Student: The target is a rhodanese domain-containing protein from a Flavobacteriales bacterium: MEISAQTLKDYILKGKNFQLIDIRENYEFEAYNIGGINIPMDEVMTNLHLLDFKKPIVFCCTEGLKSKALINILNRKIENSTLYSLKGGIMNYYEEFEI

The starting nanobody, numbered sequentially, is: QVQLQESGGGLVQAGGSLRLSCAASGNISSFIATGWYRQAPGKERELVASIFSRRKTNYADSVKGRFTISRDNAKNTVYLQMNSLKPEDTAVYYCAATDLIPPRRGLYDEKYYQYWGQGTQVTVSS

A model of the two together, with the target as the first chain:
């Protein structure tokens, strides 16, 4: 499933109970991020203990492609989860709200 | 390694036009943002125009409606079309770029641009 930048911003502002996972590299996260936990994509499968599958999880990357691929992989391995990919990634979020 | 080279500067009469080019050399990926800065004698360097994600543009108020920034991804080149030039546009024009998404409003702050050209002189006579 995909989530729009506007819906994600609303989730953050309203304090919705969800997890935000940024799967970019740490140096990209340190330069700019929209919050959450930074777990680089190649480290997600070895760090599943950091994910709370009992609540919605939003994954984000630069353009939304890697995060979409990741949730397809996770949906095959984890039952009854609610996983979103940020549509257009952090770059689209930046275009909508930071410029 | 990224290198930027400006071209297209020169002397032009007021009301004239110039087109600046900024070519990248070496092994380059797409930039997150590119922009043009200018510095007139005795003044601080200032943002003229920027382009984010190849399509989102921003302009200084003093150049809106007269200048157009564009990008040709196939050539790794950014252009600044400058029309209706005024003597006040006289400056050294610098191309700048970054491959990281900067902090909020950082696109307008030169310190977040990682790569800079050497500059090209634009002189507008009355």
């Amino acid at each position: 499933m995909e989530i729009s930048a506007q819906t994600l911003k609303d989730y953050i502002l309203k304090g919705k109970n969800f997890q935000l996972i940024d799967i970019r590299e740490n140096y990209e996260f340190e330069a700019y991020n929209i919050g959450g936990i930074n777990i680089p994509m190649d480290e997600v499968m070895t760090n599943l203990h950091l994910l709370d599958f009992k609540k919605p999880i939003v994954f984000c990357c630069t353009e939304g492609l890697k995060s979409k691929a990741l949730i397809n992989i996770l949906n095959r391995k984890i039952e009854n989860s609610t996983l979103y990919s940020l549509k257009g990634g952090i770059m689209n979020y930046y275009e909508e709200f930071e410029i | 390694q990224v290198q930027l080279q400006e071209s297209g500067g020169g002397l032009v009469q007021a009301g004239g036009s110039l087109r600046l080019s900024c070519a990248a050399s070496g092994n380059i990926s797409s930039f997150i943002a590119t922009g043009w800065y200018r510095q007139a004698p005795g003044k601080e360097r200032e943002l003229v125009a920027s382009i984010f994600s190849r399509r989102k543009t921003n302009y200084a108020d003093s150049v809106k409606g007269r200048f157009t920034i564009s990008r040709d991804n196939a050539k790794n080149t950014v252009y600044l079309q400058m029309n209706s030039l005024k003597p006040e546009d006289t400056a050294v024009y610098y191309c700048a770029a970054t491959d990281l998404i900067p902090p909020r409003r950082g696109l307008y702050d030169e310190k977040y641009y990682q790569y800079w050209g050497q500059g090209t002189q634009v002189t507008v006579s009355s």

Where do they meet?

Tutor: On a largely helical patch. The binder's CDR2 and CDR3 cover the target's Met91, Tyr94 and Ile99, while binder Arg55 and Arg104 pair with target Glu95 and Glu98. Every structure and effect here is computed rather than measured.

Student: What does Glu110→Pro do in CDR3?

Tutor: It is predicted to stabilize the complex, so this mutant becomes the parent. Neither residue steadily touches the target, although binder Ile32 replaces Ser53 against target Met91. Proline restricts the backbone and may help shape the loop.

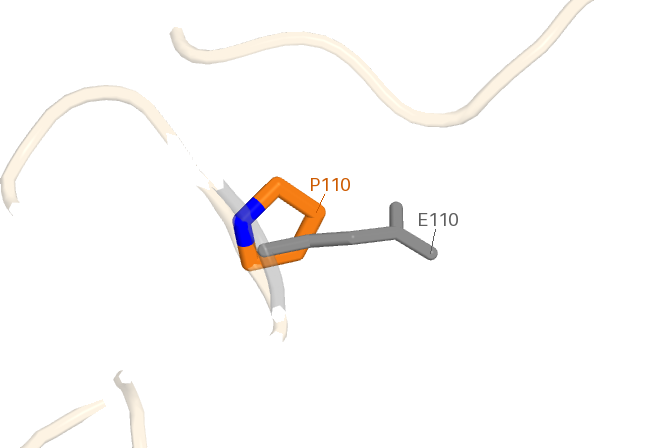
Glu110→Pro, with old side chains gray and new ones orange; target residues, blue in other views, are too distant to appear. The close-ups each come from a single predicted structure, whose polar contacts are dashed; the discussion ignores those that don't recur across predictions.

Student: And Thr34→Met in CDR1?

Tutor: Predicted stability is essentially unchanged, and the parent stays. Neither side chain makes a lasting target contact.

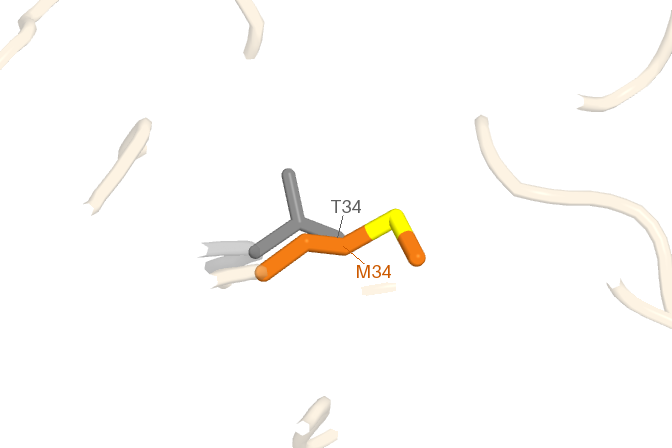
Thr34→Met, with no target residue nearby.

Student: What about Gly106→Pro in CDR3?

Tutor: That is predicted to destabilize the complex severely, leaving no reliable pose. Glycine only grazes target Tyr94, but may permit a backbone turn that proline cannot make.

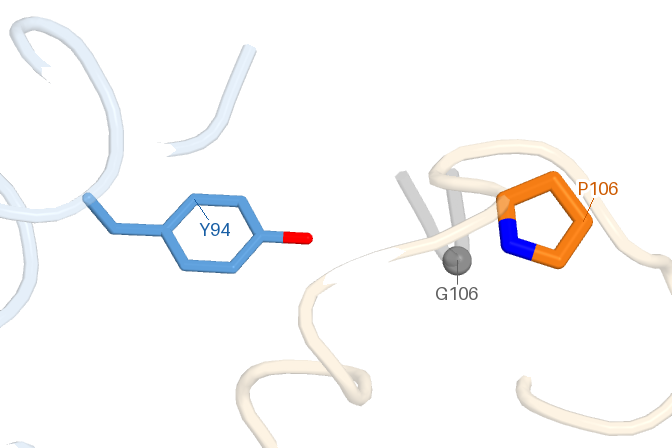
Gly106→Pro beside target Tyr94.

Student: Ser53→Gly, Pro103→Arg and Arg105→Pro together?

Tutor: A large destabilization is predicted. Position 103 trades its backbone hydrogen bond with target Tyr94 for a bond to target Glu30's backbone. Proline, lacking an amide hydrogen, drops the backbone bond from 105 to target Glu98. Gly53 stays marginal, and binder Arg55 loses its salt bridge.

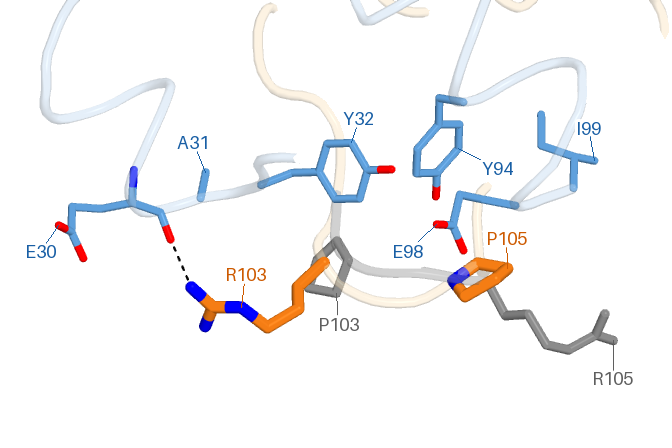
Pro103→Arg and Arg105→Pro near target Glu30, Tyr94 and Glu98.

Student: Pro103→Gly, Arg104→Met and Arg105→Asn?

Tutor: The complex is predicted to be greatly destabilized, with no trustworthy pose. In the parent, this stretch bonds to target Tyr94, Phe97 and Glu98. Added flexibility and lost positive charge could both contribute.

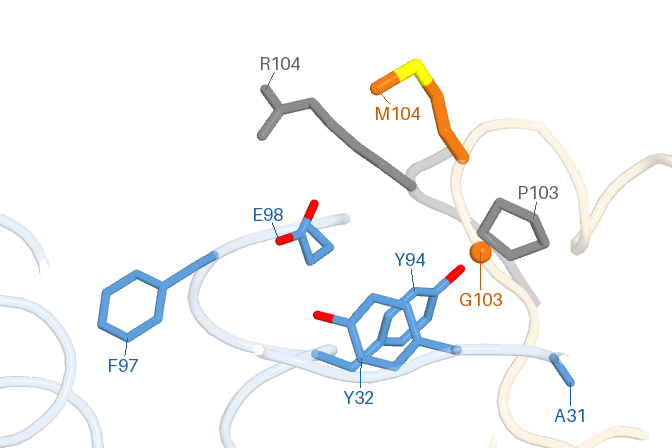
Pro103→Gly and Arg104→Met near target Tyr94, Phe97 and Glu98.

Student: How about Asn58→Val, Arg104→Thr and Leu107→Gly?

Tutor: They are predicted to destabilize the complex. Val58 gives up a faint contact with target Ile99. Thr104 hydrogen-bonds to target Glu98 but cannot form a salt bridge, and Gly107 lacks leucine's packing against target Tyr94 and Ile99. Binder Arg54 gains contacts, but both prolines at 102 and 103 lose their bonds to Tyr94.

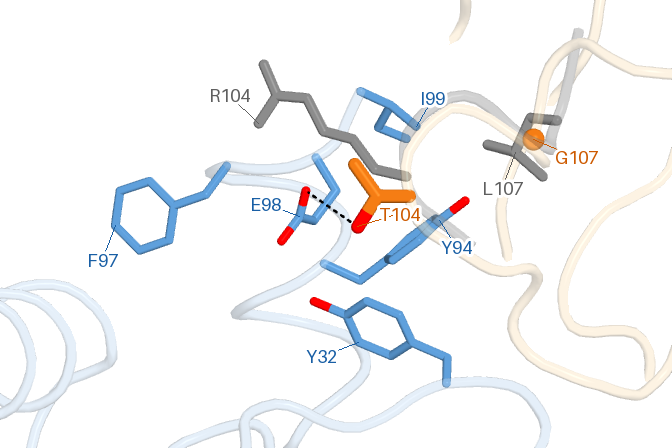
Arg104→Thr and Leu107→Gly near target Tyr94, Glu98 and Ile99.

Student: Phe52→Leu, Arg104→Gln and Arg105→Glu?

Tutor: This mutant is predicted to be strongly destabilized. In CDR2, leucine keeps target Met91 and Glu95 but misses Tyr94 and Ile99, which the larger ring reaches. Gln104 forfeits the salt bridge to target Glu98, and Glu105 loses its backbone bond, perhaps repelled by this acidic patch.

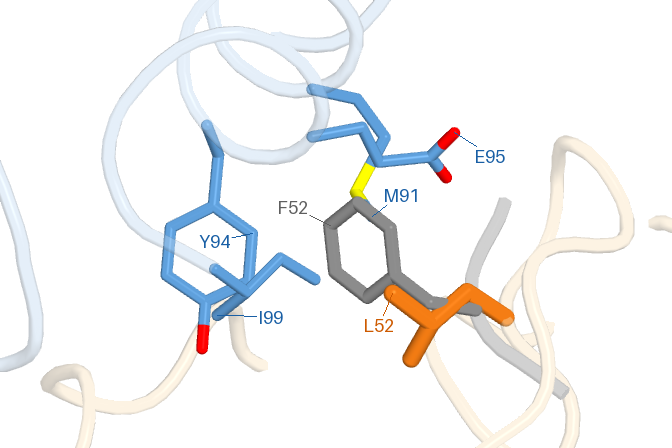
Phe52→Leu among target Met91, Tyr94, Glu95 and Ile99.

Student: Thr98→Leu, at the base of the binder's CDR3?

Tutor: The predicted effect is negligible, so the parent stands. Neither residue holds a contact with the target.

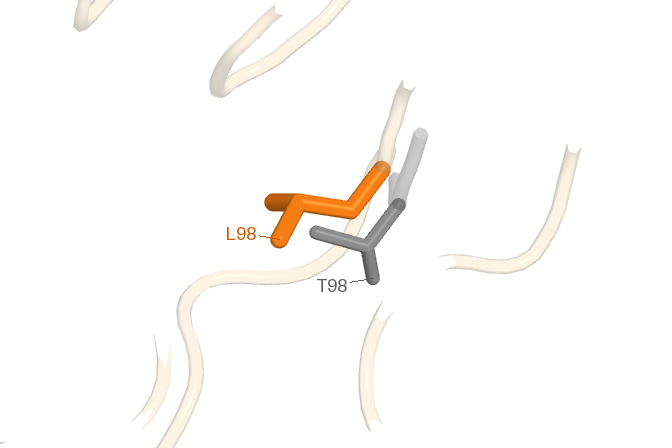
Thr98→Leu, with no target residue in range.

Student: Ile101→Gln, Pro103→Trp and Gly106→Trp?

Tutor: They are predicted to destabilize the complex drastically, and no dependable pose emerges. Ile101 normally nestles among target Tyr32, Ile90, Met91 and Tyr94. Polar glutamine probably suits that hydrophobic pocket poorly, and two tryptophans may crowd the loop.

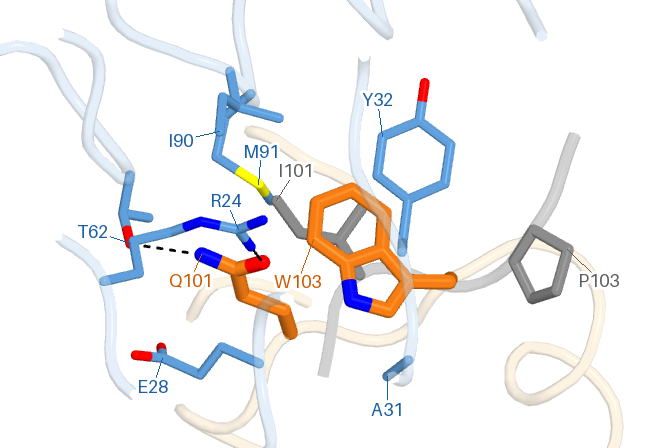
Ile101→Gln and Pro103→Trp near target Tyr32, Ile90 and Met91.

Student: Pro102→Leu alone?

Tutor: A major destabilization is predicted, with the pose left uncertain. Pro102 lies against target Tyr94 and bonds to it through the backbone. Leucine is also hydrophobic, so proline's shape or rigidity seems to matter.

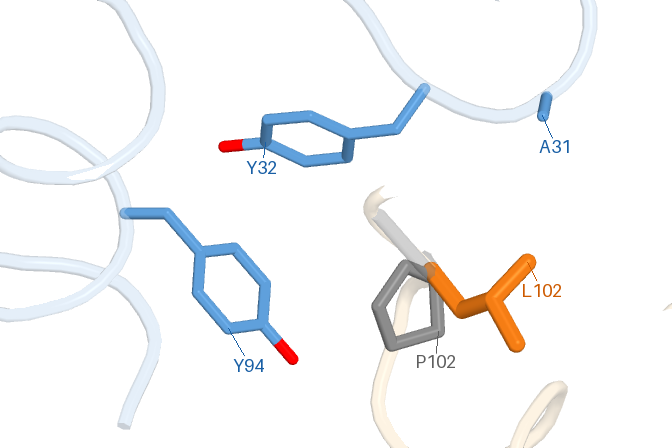
Pro102→Leu near target Ala31, Tyr32 and Tyr94.

Student: Phe52→Asp, Asn58→Arg and Arg105→Met?

Tutor: The combination is predicted to destabilize the complex heavily, without a credible pose. Aspartate swaps a well-packed ring for a negative charge near target Glu95. That is a plausible cause, but it cannot be separated from the changes at 58, beside target Ile99, and 105, beside target Glu98.

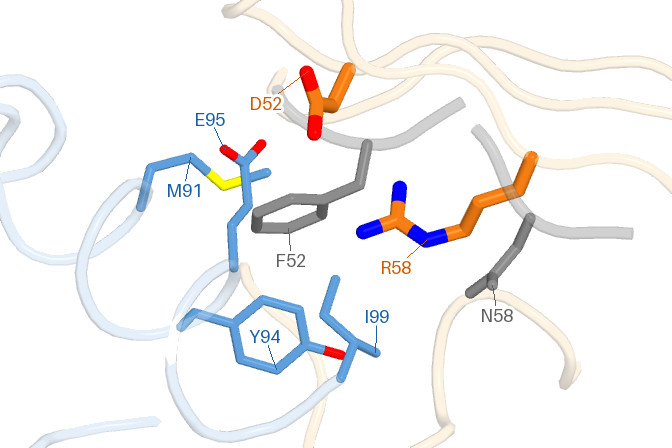
Phe52→Asp and Asn58→Arg near target Met91, Tyr94, Glu95 and Ile99.

Student: Arg55→Gly, Lys56→Arg and Ile101→Leu?

Tutor: Together they are predicted to destabilize it markedly. Gly55 loses the salt bridge to target Glu95, although Arg56 bonds to that residue's backbone and reaches target Ile99. Leu101, branched differently from isoleucine, no longer touches target Ile90.

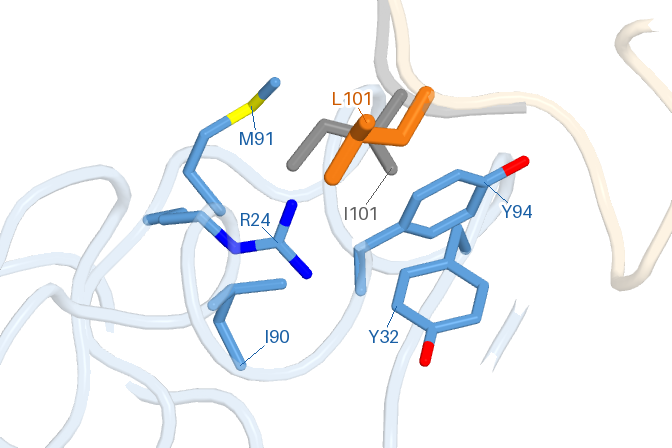
Ile101→Leu among target Tyr32, Ile90, Met91 and Tyr94.

Student: Lys56→Arg, Thr98→Leu and Tyr112→Asn?

Tutor: These are predicted to stabilize the complex, and all three enter the parent. Lys56 only rests against target Glu95, whereas arginine forms a salt bridge with it and also packs against target Ile99. Binder Leu107 takes over from Pro102 in bonding to target Tyr94. Binder Leu98 and Asn112 make no steady contacts, so Arg56 is the likeliest contributor, though it is not isolated.

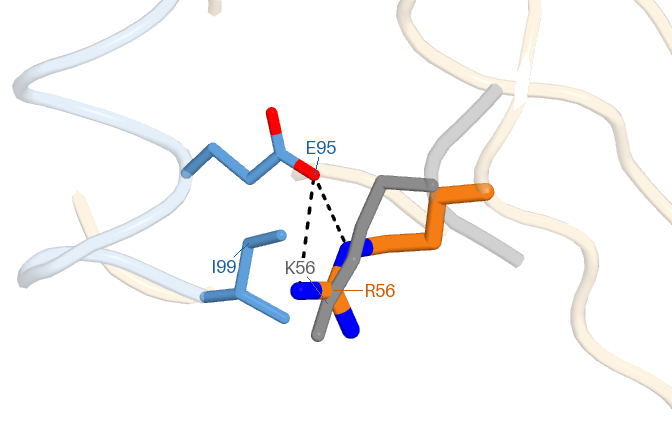
Lys56→Arg beside target Glu95 and Ile99.

Student: On that parent, Phe52→Leu, Pro103→Lys and Arg104→Ser?

Tutor: The mutant is predicted to be destabilized. Leu52 retains only target Glu95. Lys103 keeps the backbone bond to target Tyr94, and Ser104 hydrogen-bonds to target Glu98 without pairing charges. Binder Arg54, which in this parent forms a salt bridge with target Glu63, switches to Glu95, and Arg56 loses its packing.

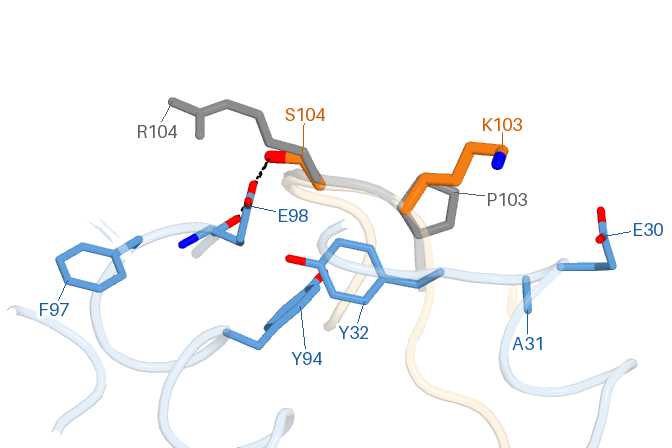
Pro103→Lys and Arg104→Ser near target Tyr94, Phe97 and Glu98.

Student: Ser53→Gly, Arg54→Ile and Arg55→Ser?

Tutor: They are predicted to destabilize the complex substantially. None of the new residues touches the target steadily, and the Glu63 salt bridge disappears. Binder Phe52 and Arg56 also leave target Ile99, suggesting that CDR2 shifts.

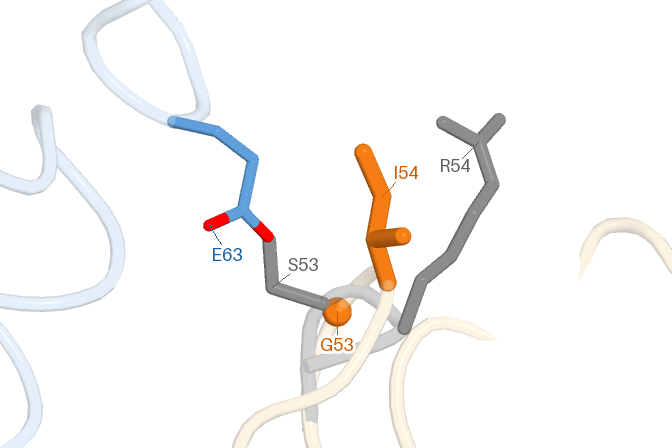
Ser53→Gly and Arg54→Ile near target Glu63, with the old binder laid onto the new pose.

Student: Ile32→Thr, Arg54→Lys and Arg104→Gln?

Tutor: Again a large destabilization is predicted, and the pose is unresolved. Threonine is more polar than the CDR1 isoleucine against target Met91, lysine keeps the charge but not the shape that meets target Glu63, and glutamine has no charge for target Glu98. Any could be responsible.

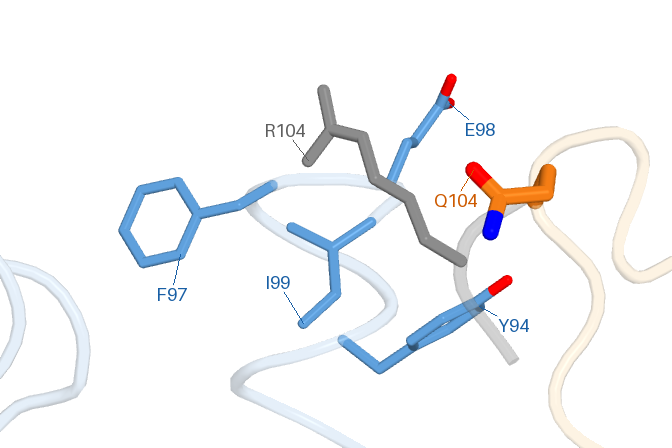
Arg104→Gln near target Tyr94, Phe97, Glu98 and Ile99.

Student: And Pro102→Tyr?

Tutor: It is predicted to destabilize the complex sharply, with no convincing pose. Like leucine, tyrosine may be unable to mimic proline's compact fit against target Tyr94 or its hold on the loop.

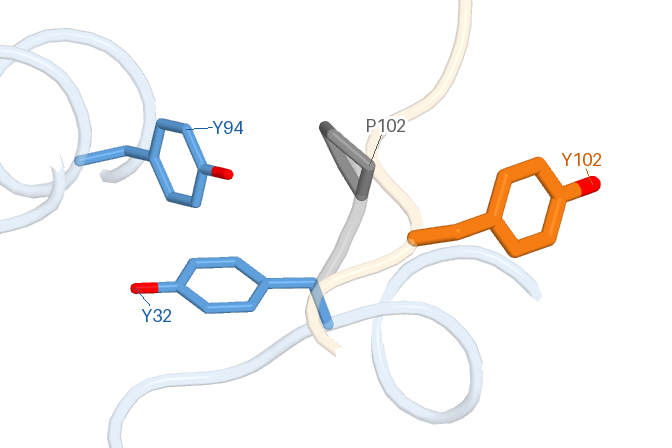
Pro102→Tyr near target Tyr32 and Tyr94.

Student: Which design comes out best?

Tutor: The one carrying Lys56→Arg, Thr98→Leu, Glu110→Pro and Tyr112→Asn. It has a confidently modelled interface and is predicted to form a much more stable complex than the start: QVQLQESGGGLVQAGGSLRLSCAASGNISSFIATGWYRQAPGKERELVASIFSRRRTNYADSVKGRFTISRDNAKNTVYLQMNSLKPEDTAVYYCAALDLIPPRRGLYDPKNYQYWGQGTQVTVSS

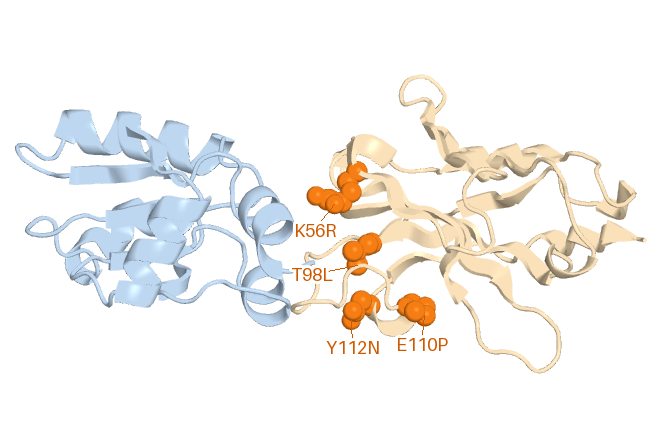
The final complex, target pale blue and binder pale orange, with changed side chains as orange spheres.

Student: So what does this target want from a binder?

Tutor: The predictions favor a hydrophobic center with positive charges around it. Binder Phe52, Ile101 and Leu107 cover the surface around target Tyr94, with Ile32 on Met91 and Leu100 against Tyr27, Glu28 and Ala31. Binder Arg54, Arg56 and Arg104 pair with target Glu63, Glu95 and Glu98, respectively.

They also favor preserving CDR3's shape, with proline at 102, glycine at 106, and backbone bonds from 103, 105 and 107. Replacing Pro102 or putting proline at 106 is the clearest thing to avoid, since single substitutions show the cost. Smaller or polar residues in the center and removal of the arginines also look unfavorable, though that evidence comes from combined substitutions.